# Reading a minibinder's interface with a sortilin domain protein

The target is a sortilin N-terminal domain-containing protein from a marine sediment metagenome, possibly just one domain of it: MGYSQTAIPKHFNGTANTTPADVDFSNVSGSILIHNTGVTEDLLVSLDGGANFKTIPSENVLGYDDINLKKVVVKTSTGTTTYEIIITVDE

The starting design is a 66-residue minibinder: SENYGKGPQEYDVKELAEMIREADRVFVIDDEDDPNIVTVYVLANGKWKWFKMTKKEFEEVEKLLQ

This is the structural model for those sequences.
């Protein structure tokens, strides 16, 4: 059986707008899944403190495994979008 | 590794169960607005997919898993 959650995931949610905002995890993540839950606007996410942004189109997800982050920065280019971020801490 | 995914995906209960059986990761997250709804995220073959369904529908998927 391949279905398993061996770590307790934490999740964070909110609404992004054109002003960059931190999503602070309080702990170092081991993996991260970022979901643009909006249906219209792109979500931009930075893994390097706001220097470079990746684009997550509406209703799309971006995931990373084996990553060492304490926060991400989120924003939109225009308008607003909602997001969910799911992290796990590797043991 | 960096993995992008698209959604929401249409699903068949049997097909989703097979995907979950072979998945590297599965997250099941409650919907913020409707407590009877979950979002299911599946990482398989290097790709994320996500599906939205009722908890009752997800129970049907779980019955096919062993």
């Amino acid at each position: 059986m391949g279905y398993s959650q061996t770590a307790i995931p934490k999740h964070f949610n909110g609404t992004a707008n054109t002003t960059p905002a931190d999503v602070d995890f309080s702990n170092v993540s081991g993996s991260i899944l970022i979901h643009n839950t909006g249906v219209t606007e792109d979500l931009l996410v930075s893994l390097d403190g706001g220097a470079n942004f990746k684009t997550i189109p509406s209703e799309n997800v971006l995931g990373y495994d084996d990553i060492n982050l304490k926060k991400v920065v989120v924003k939109t280019s225009t308008g607003t979008t909602t997001y969910e971020i799911i992290i796990t801490v590797d043991e | 590794s960096e993995n992008y995914g698209k959604g929401p995906q249409e699903y068949d209960v049997k097909e989703l169960a097979e995907m979950i059986r072979e998945a590297d990761r599965v997250f099941v997250i409650d919907d913020e607005d409707d407590p009877n709804i979950v979002t299911v995220y599946v990482l398989a073959n290097g790709k994320w997919k996500w599906f939205k369904m009722t908890k009752k529908e997800f129970e049907e998927v779980e019955k096919l898993l062993q």

The site consists mostly of strands. The binder's first strand pairs with the target's backbone at Val61, while its other strands cover a face formed by target Leu33, His35, Val61, Ile86 and Thr88. Around this largely nonpolar patch lie the target's Tyr3 and its acidic Glu59, Asp65 and Glu84.

All structures and binding effects here are computed rather than measured. Each variant is built on the current lead, the best design so far, and compared with it. Swaps always refer to binder residues.

## The paired strand and the neighboring sheet

Problem: In which direction does G5F, in the binder's first strand, push predicted binding?

Solution: Downward. Binder Gly5 makes a backbone hydrogen bond with target Val61, and with Phe there, the complex can no longer be modelled reliably. A bulky ring may be hard to accommodate where the strands meet. The starting design remains the current lead.

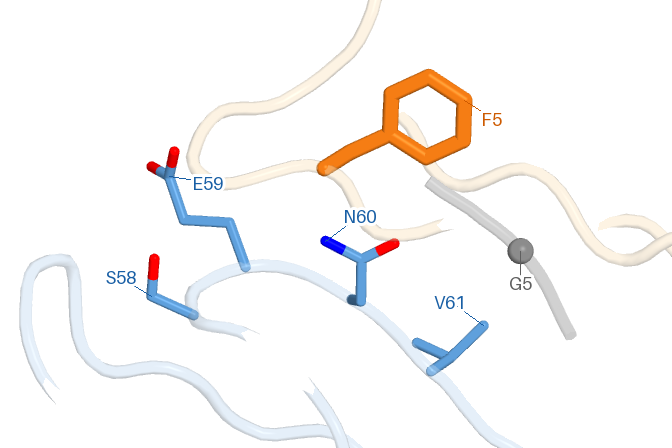
G5F is overlaid on the earlier design's pose, with the old residue gray, the new one orange and target Ser58, Glu59, Asn60 and Val61 blue. Here and below, any dashes link polar atoms that lie close in one sampled model; the discussion ignores those that don't recur across predictions.

Problem: What is the predicted effect of I20L in the first helix together with W48S in the fourth strand?

Solution: Neutral. Binder Leu20 rests against target Tyr3 just as Ile did. Binder Ser48 gives up the tryptophan's contact with target Leu33, keeps Val61 and hydrogen-bonds to the Gly63 backbone. New contacts elsewhere, including binder Phe27 against target Pro9, may offset the loss. Neither swap is kept.

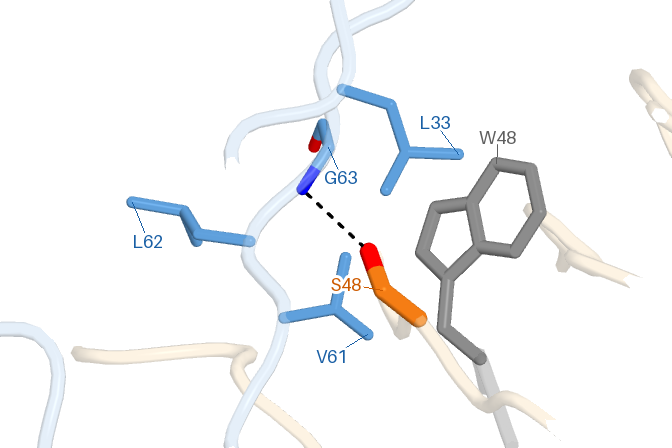
W48S is shown with target Leu33, Val61, Leu62 and Gly63.

Problem: Would E2D, in the N-terminal loop, strengthen the binder's modelled grip?

Solution: No, predicted binding stays roughly where it was. The shorter binder Asp2 stops touching target Leu62 but retains the salt bridge to Lys54 and the hydrogen bond to Tyr64, so either acid seems to serve. The current lead keeps Glu2.

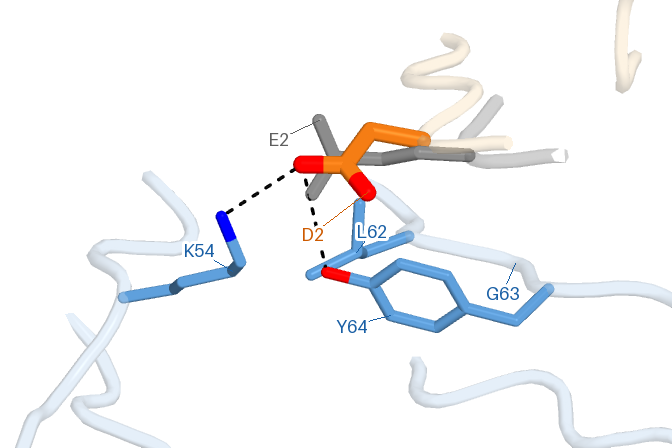
E2D is shown with target Lys54, Leu62, Gly63 and Tyr64.

Problem: Is there any binding benefit from G5S in the first strand plus W50Y in the fourth?

Solution: Yes, a predicted benefit. Binder Ser5 preserves the backbone pairing with target Val61. Like the tryptophan, binder Tyr50 lies against target His35 and Glu59 and bonds to the Glu59 backbone, but it adds a hydrogen bond to His35 and packing against Val61. Binder Tyr4 also gains contacts with target Thr55 and Pro57. The phenol plausibly suits this partly polar spot, though neither swap can be credited alone. Both enter the current lead.

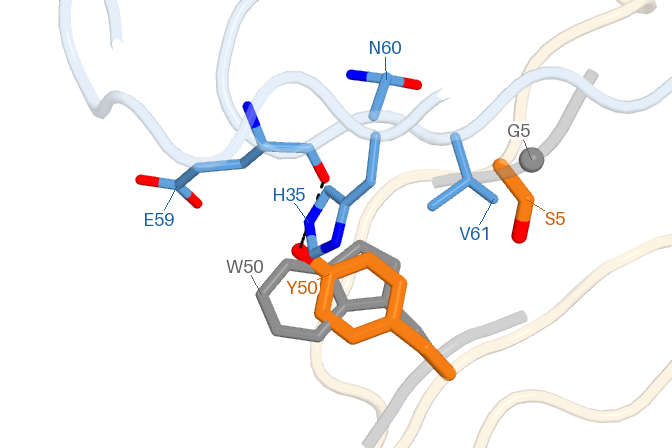
W50Y and G5S are shown with target His35, Glu59, Asn60 and Val61.

Problem: Would Y4L, in the first strand, be a step backward for this binder?

Solution: No, it is a predicted step forward. Binder Tyr4 spreads across target Lys54 through Pro57 and Leu62, and hydrogen-bonds to the Thr55 backbone. Leucine keeps only the target's nonpolar Ile56, Pro57 and Leu62. A good fit to that patch may matter more than a wide reach. The swap is carried forward.

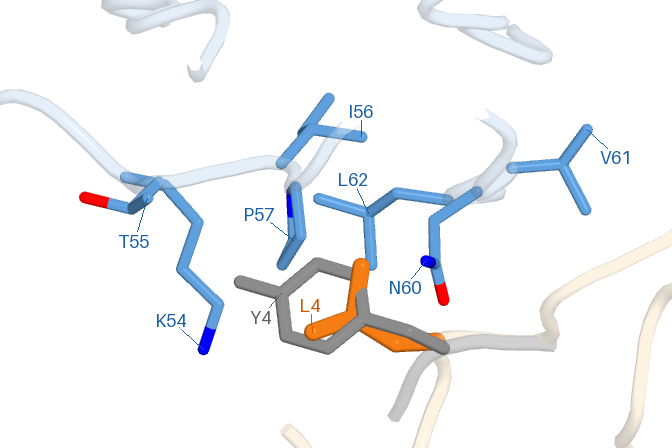
Y4L is shown with target residues including Lys54, Thr55, Ile56, Pro57 and Leu62.

## Nonpolar contacts on the flanks

Problem: Which way does V26A, in the second strand, move predicted binding?

Solution: Downward. Binder Val26 leans on target Tyr3, whereas alanine makes no lasting contact with the target. A lone methyl group is probably too short to reach the ring. The current lead keeps Val26.

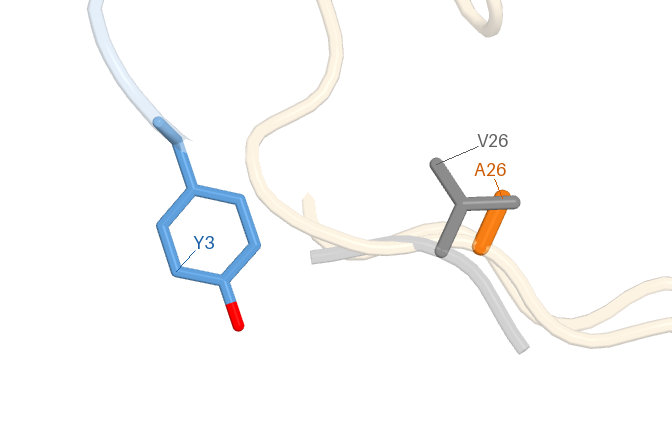
V26A is shown with target Tyr3.

Problem: What verdict describes the computed effect of L4I, in the first strand?

Solution: Negative. Binder Ile4 still touches target Leu62 but trades Ile56 and Pro57 for Asn60. Binder Lys6 also loses its contact with target Glu59, although binder Asn3 gains a backbone bond to target Gly63. Isoleucine branches closer to the backbone than leucine, so shape is the likely difference. Binder Leu4 stays.

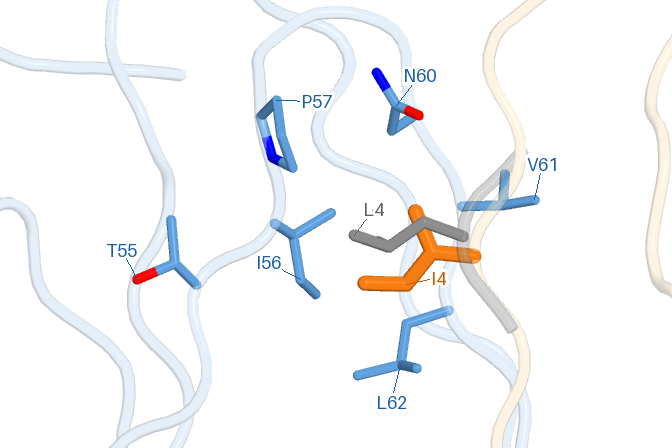
L4I is shown with target residues including Ile56, Pro57, Asn60 and Leu62.

## The face around target Leu33 and His35

Problem: Would S5F in the first strand, combined with Y50H in the fourth, strengthen the grip?

Solution: No, the predicted grip is far weaker. Binder Phe5 keeps the backbone bond to target Val61 and also presses against that residue. Binder His50, however, only grazes target His35 and Val61, with none of the tyrosine's hydrogen bonds, and binder Tyr41 loses its packing against target His35. Loosening of this cluster is a plausible cause, but either swap could contribute. Both are dropped.

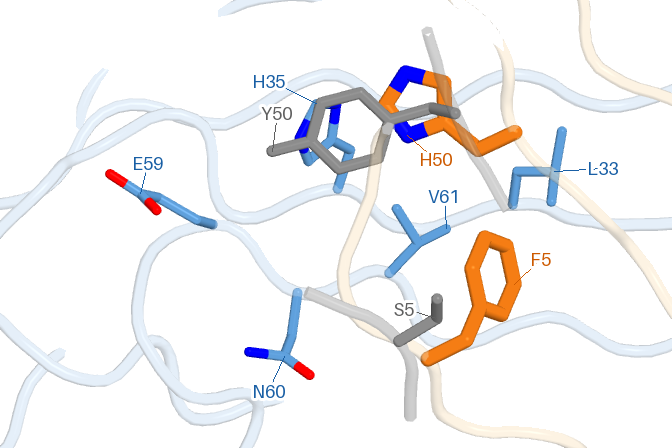
S5F and Y50H are shown with target Leu33, His35, Glu59, Asn60 and Val61.

Problem: Does binding benefit from F27Y in the second strand together with Y50R in the fourth?

Solution: No, the pair is a large predicted liability. In the current lead, binder Phe27 sits among target Pro9, Leu33, Ile86 and Thr88, and binder Tyr50 engages target His35, Glu59 and Val61. The variant yields no dependable binding arrangement. A hydroxyl may be unwelcome in the first, mostly nonpolar setting, and flexible arginine may replace a ring poorly in the second, but these effects cannot be separated. Neither swap is kept.

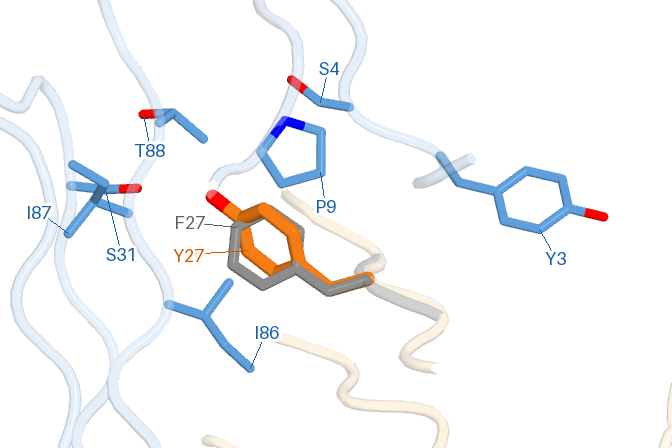
F27Y is overlaid on the earlier design's pose, near target residues including Pro9, Ile86 and Thr88.

## The loops on either side of the first strand

Problem: Would N3I, just before the first strand, set this binder back?

Solution: Yes, predicted binding worsens sharply. Binder Asn3 only brushes target Val61, Leu62 and Gly63, and isoleucine brushes the first two. Binder Lys6 loses contact with target Glu59, while binder Glu2 gains contact with target Tyr64. These small shifts do not explain so large a drop. Binder Asn3 stays.

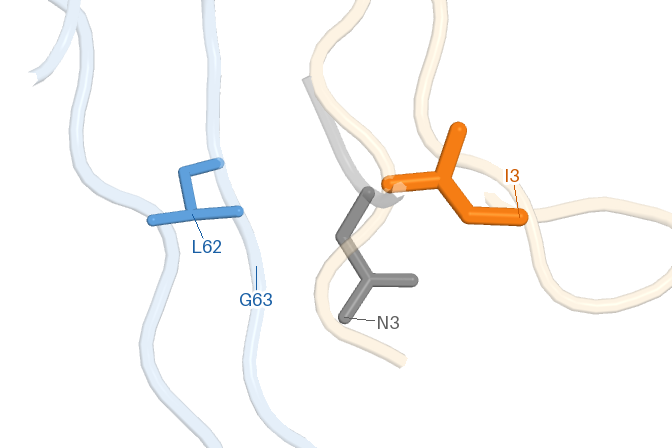
N3I is shown with target Leu62 and Gly63.

Problem: In which direction does Q9N, in the loop after the first strand, push predicted binding?

Solution: Upward. Neither glutamine nor the shorter asparagine touches the target consistently, so the contacts offer no explanation. Asn9 joins the current lead.

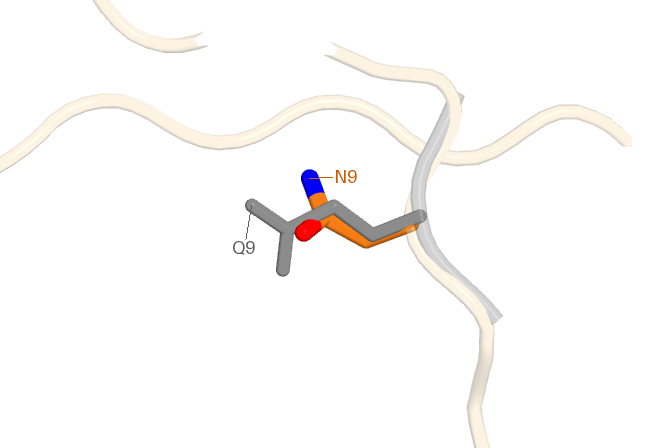
Q9N is shown with no target residue close enough to draw.

## Aromatic side chains across the sheet

Problem: How do K6Y in the first strand and Y41K in the third together affect predicted binding?

Solution: Negatively, and by a wide margin. Binder Lys6 normally lies along target Glu59 and Asn60. Binder Tyr41 covers target Leu33, His35, Val61 and Ile86 and hydrogen-bonds to His35. With both replaced, the binder's placement becomes uncertain. Putting a charge on that largely nonpolar face is probably costly, though K6Y may share the blame. Both swaps are discarded.

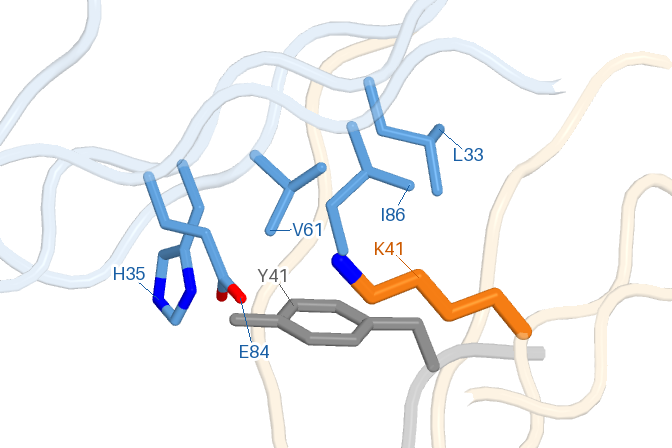
Y41K is shown with target Leu33, His35, Val61, Glu84 and Ile86.

Problem: Would Y50Q, in the fourth strand, tighten the binder's hold?

Solution: No, it greatly weakens the predicted hold. Binder Tyr50 both packs and hydrogen-bonds in the region of target His35, Glu59 and Val61, and with glutamine no trustworthy complex emerges. This swap isolates position 50 and suggests that hydrogen-bonding ability is not enough without a broad, rigid ring. Binder Tyr50 stays.

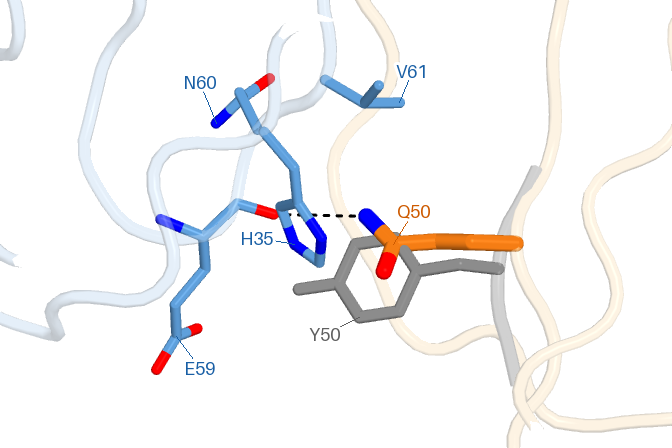
Y50Q is shown with target His35, Glu59, Asn60 and Val61.

## The acidic rim

Problem: Is any benefit expected from K6R in the first strand plus R25K in the second?

Solution: None. The pair is a predicted liability. Binder Arg6 gains a salt bridge to target Glu59. Binder Lys25 keeps a hydrogen bond to target Ser31 but loses the arginine's packing there and its salt bridge to target Asp65. The new bridge may not repay the lost one, although neither swap is tested alone. The current lead is unchanged.

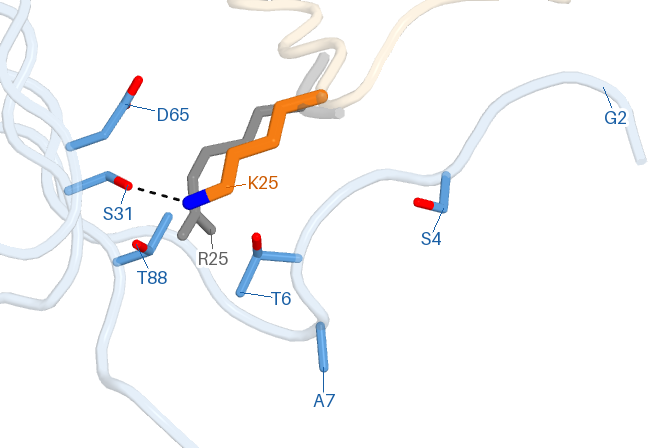
R25K is shown with target residues including Ser31, Asp65 and Thr88.

Problem: Would E32V, in the loop after the second strand, be a step backward?

Solution: No, predicted binding takes a step forward. Binder Glu32 hydrogen-bonds to target Asn13 but holds its negative charge near target Glu84. Valine gives up that bond and nestles against both residues. Relief of charge repulsion is a likely reason, perhaps helped by the new packing. Val32 enters the current lead.

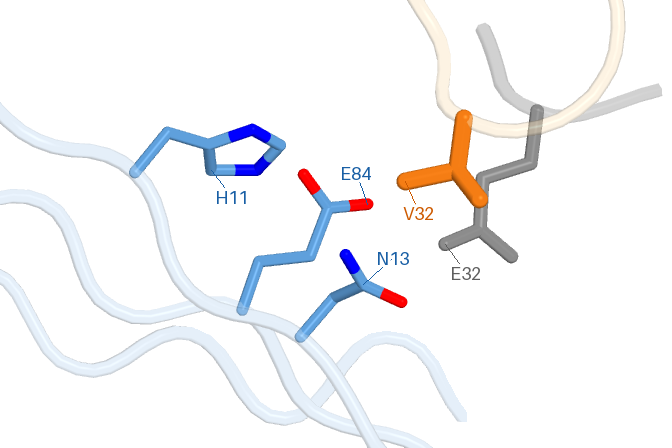
E32V is shown with target His11, Asn13 and Glu84.

Problem: Which way do R25S in the second strand and F58H in the second helix push predicted binding?

Solution: Steeply downward. Binder Ser25 loses the salt bridge to target Asp65 and finds no stable replacement. Binder His58 gains packing and a hydrogen bond with target Tyr3, which the phenylalanine lacked, but binder Val32 comes away from target Asn13 and Glu84. Both variants that remove binder Arg25 fare worse, which points to its salt bridge, yet each carries a second swap. Neither change is kept.

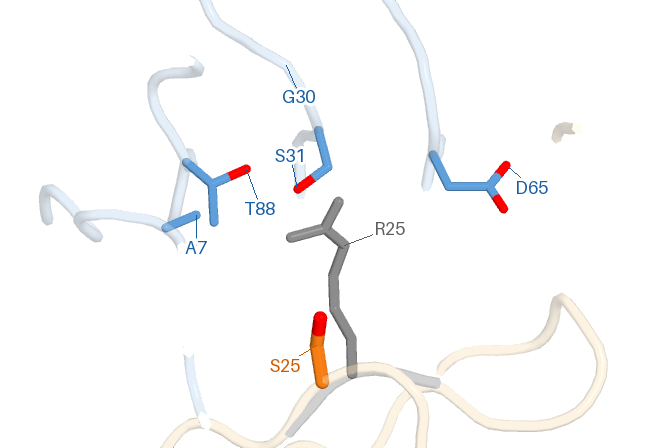
R25S is shown with target residues including Ser31, Asp65 and Thr88.

## The whole interface

The best design overall carries Y4L, G5S, Q9N, E32V and W50Y. It is predicted to bind far better than the starting design, and its interface is modelled with confidence.

Its sequence is: SENLSKGPNEYDVKELAEMIREADRVFVIDDVDDPNIVTVYVLANGKWKYFKMTKKEFEEVEKLLQ

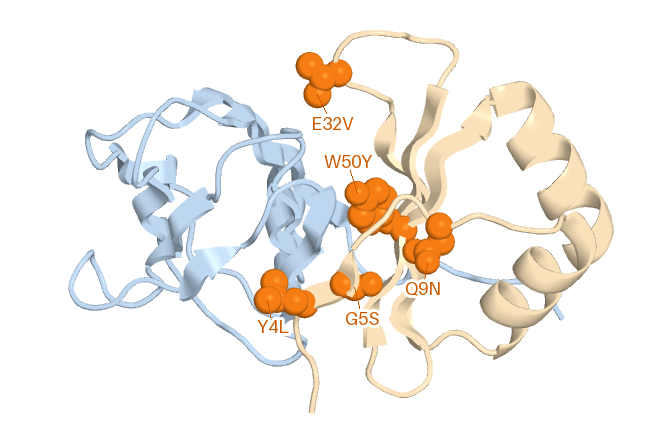
The final complex shows the target in pale blue and the binder in pale orange, with side chains that differ from the start as orange spheres.

## What this target wants from a binder

At the center, the predictions favor aromatic side chains over the target's Leu33, His35 and Ile86, supplied by binder Phe27, Tyr41 and Tyr50. Both tyrosines also hydrogen-bond to target His35. The evidence is most direct for position 50, since 27 and 41 change only in paired swaps.

Along the paired strand, the predictions favor leucine at binder position 4, against target Ile56, Pro57 and Leu62, and a small residue such as serine at binder position 5. Binder position 26 appears to need enough nonpolar bulk to reach target Tyr3. At the rim, the favored residues are arginine at binder position 25, facing target Asp65, and uncharged valine at 32, beside target Glu84. Asparagine is preferred at binder positions 3 and 9 for reasons the contacts do not reveal, while 2, 20 and 48 tolerate the swaps tried.

The predictions argue against phenylalanine at binder position 5, isoleucine at 3 or 4, alanine at 26 and an acid beside target Glu84. They also disfavor giving up the salt bridge to target Asp65, or trading the binder's central tyrosines for charged or smaller polar side chains.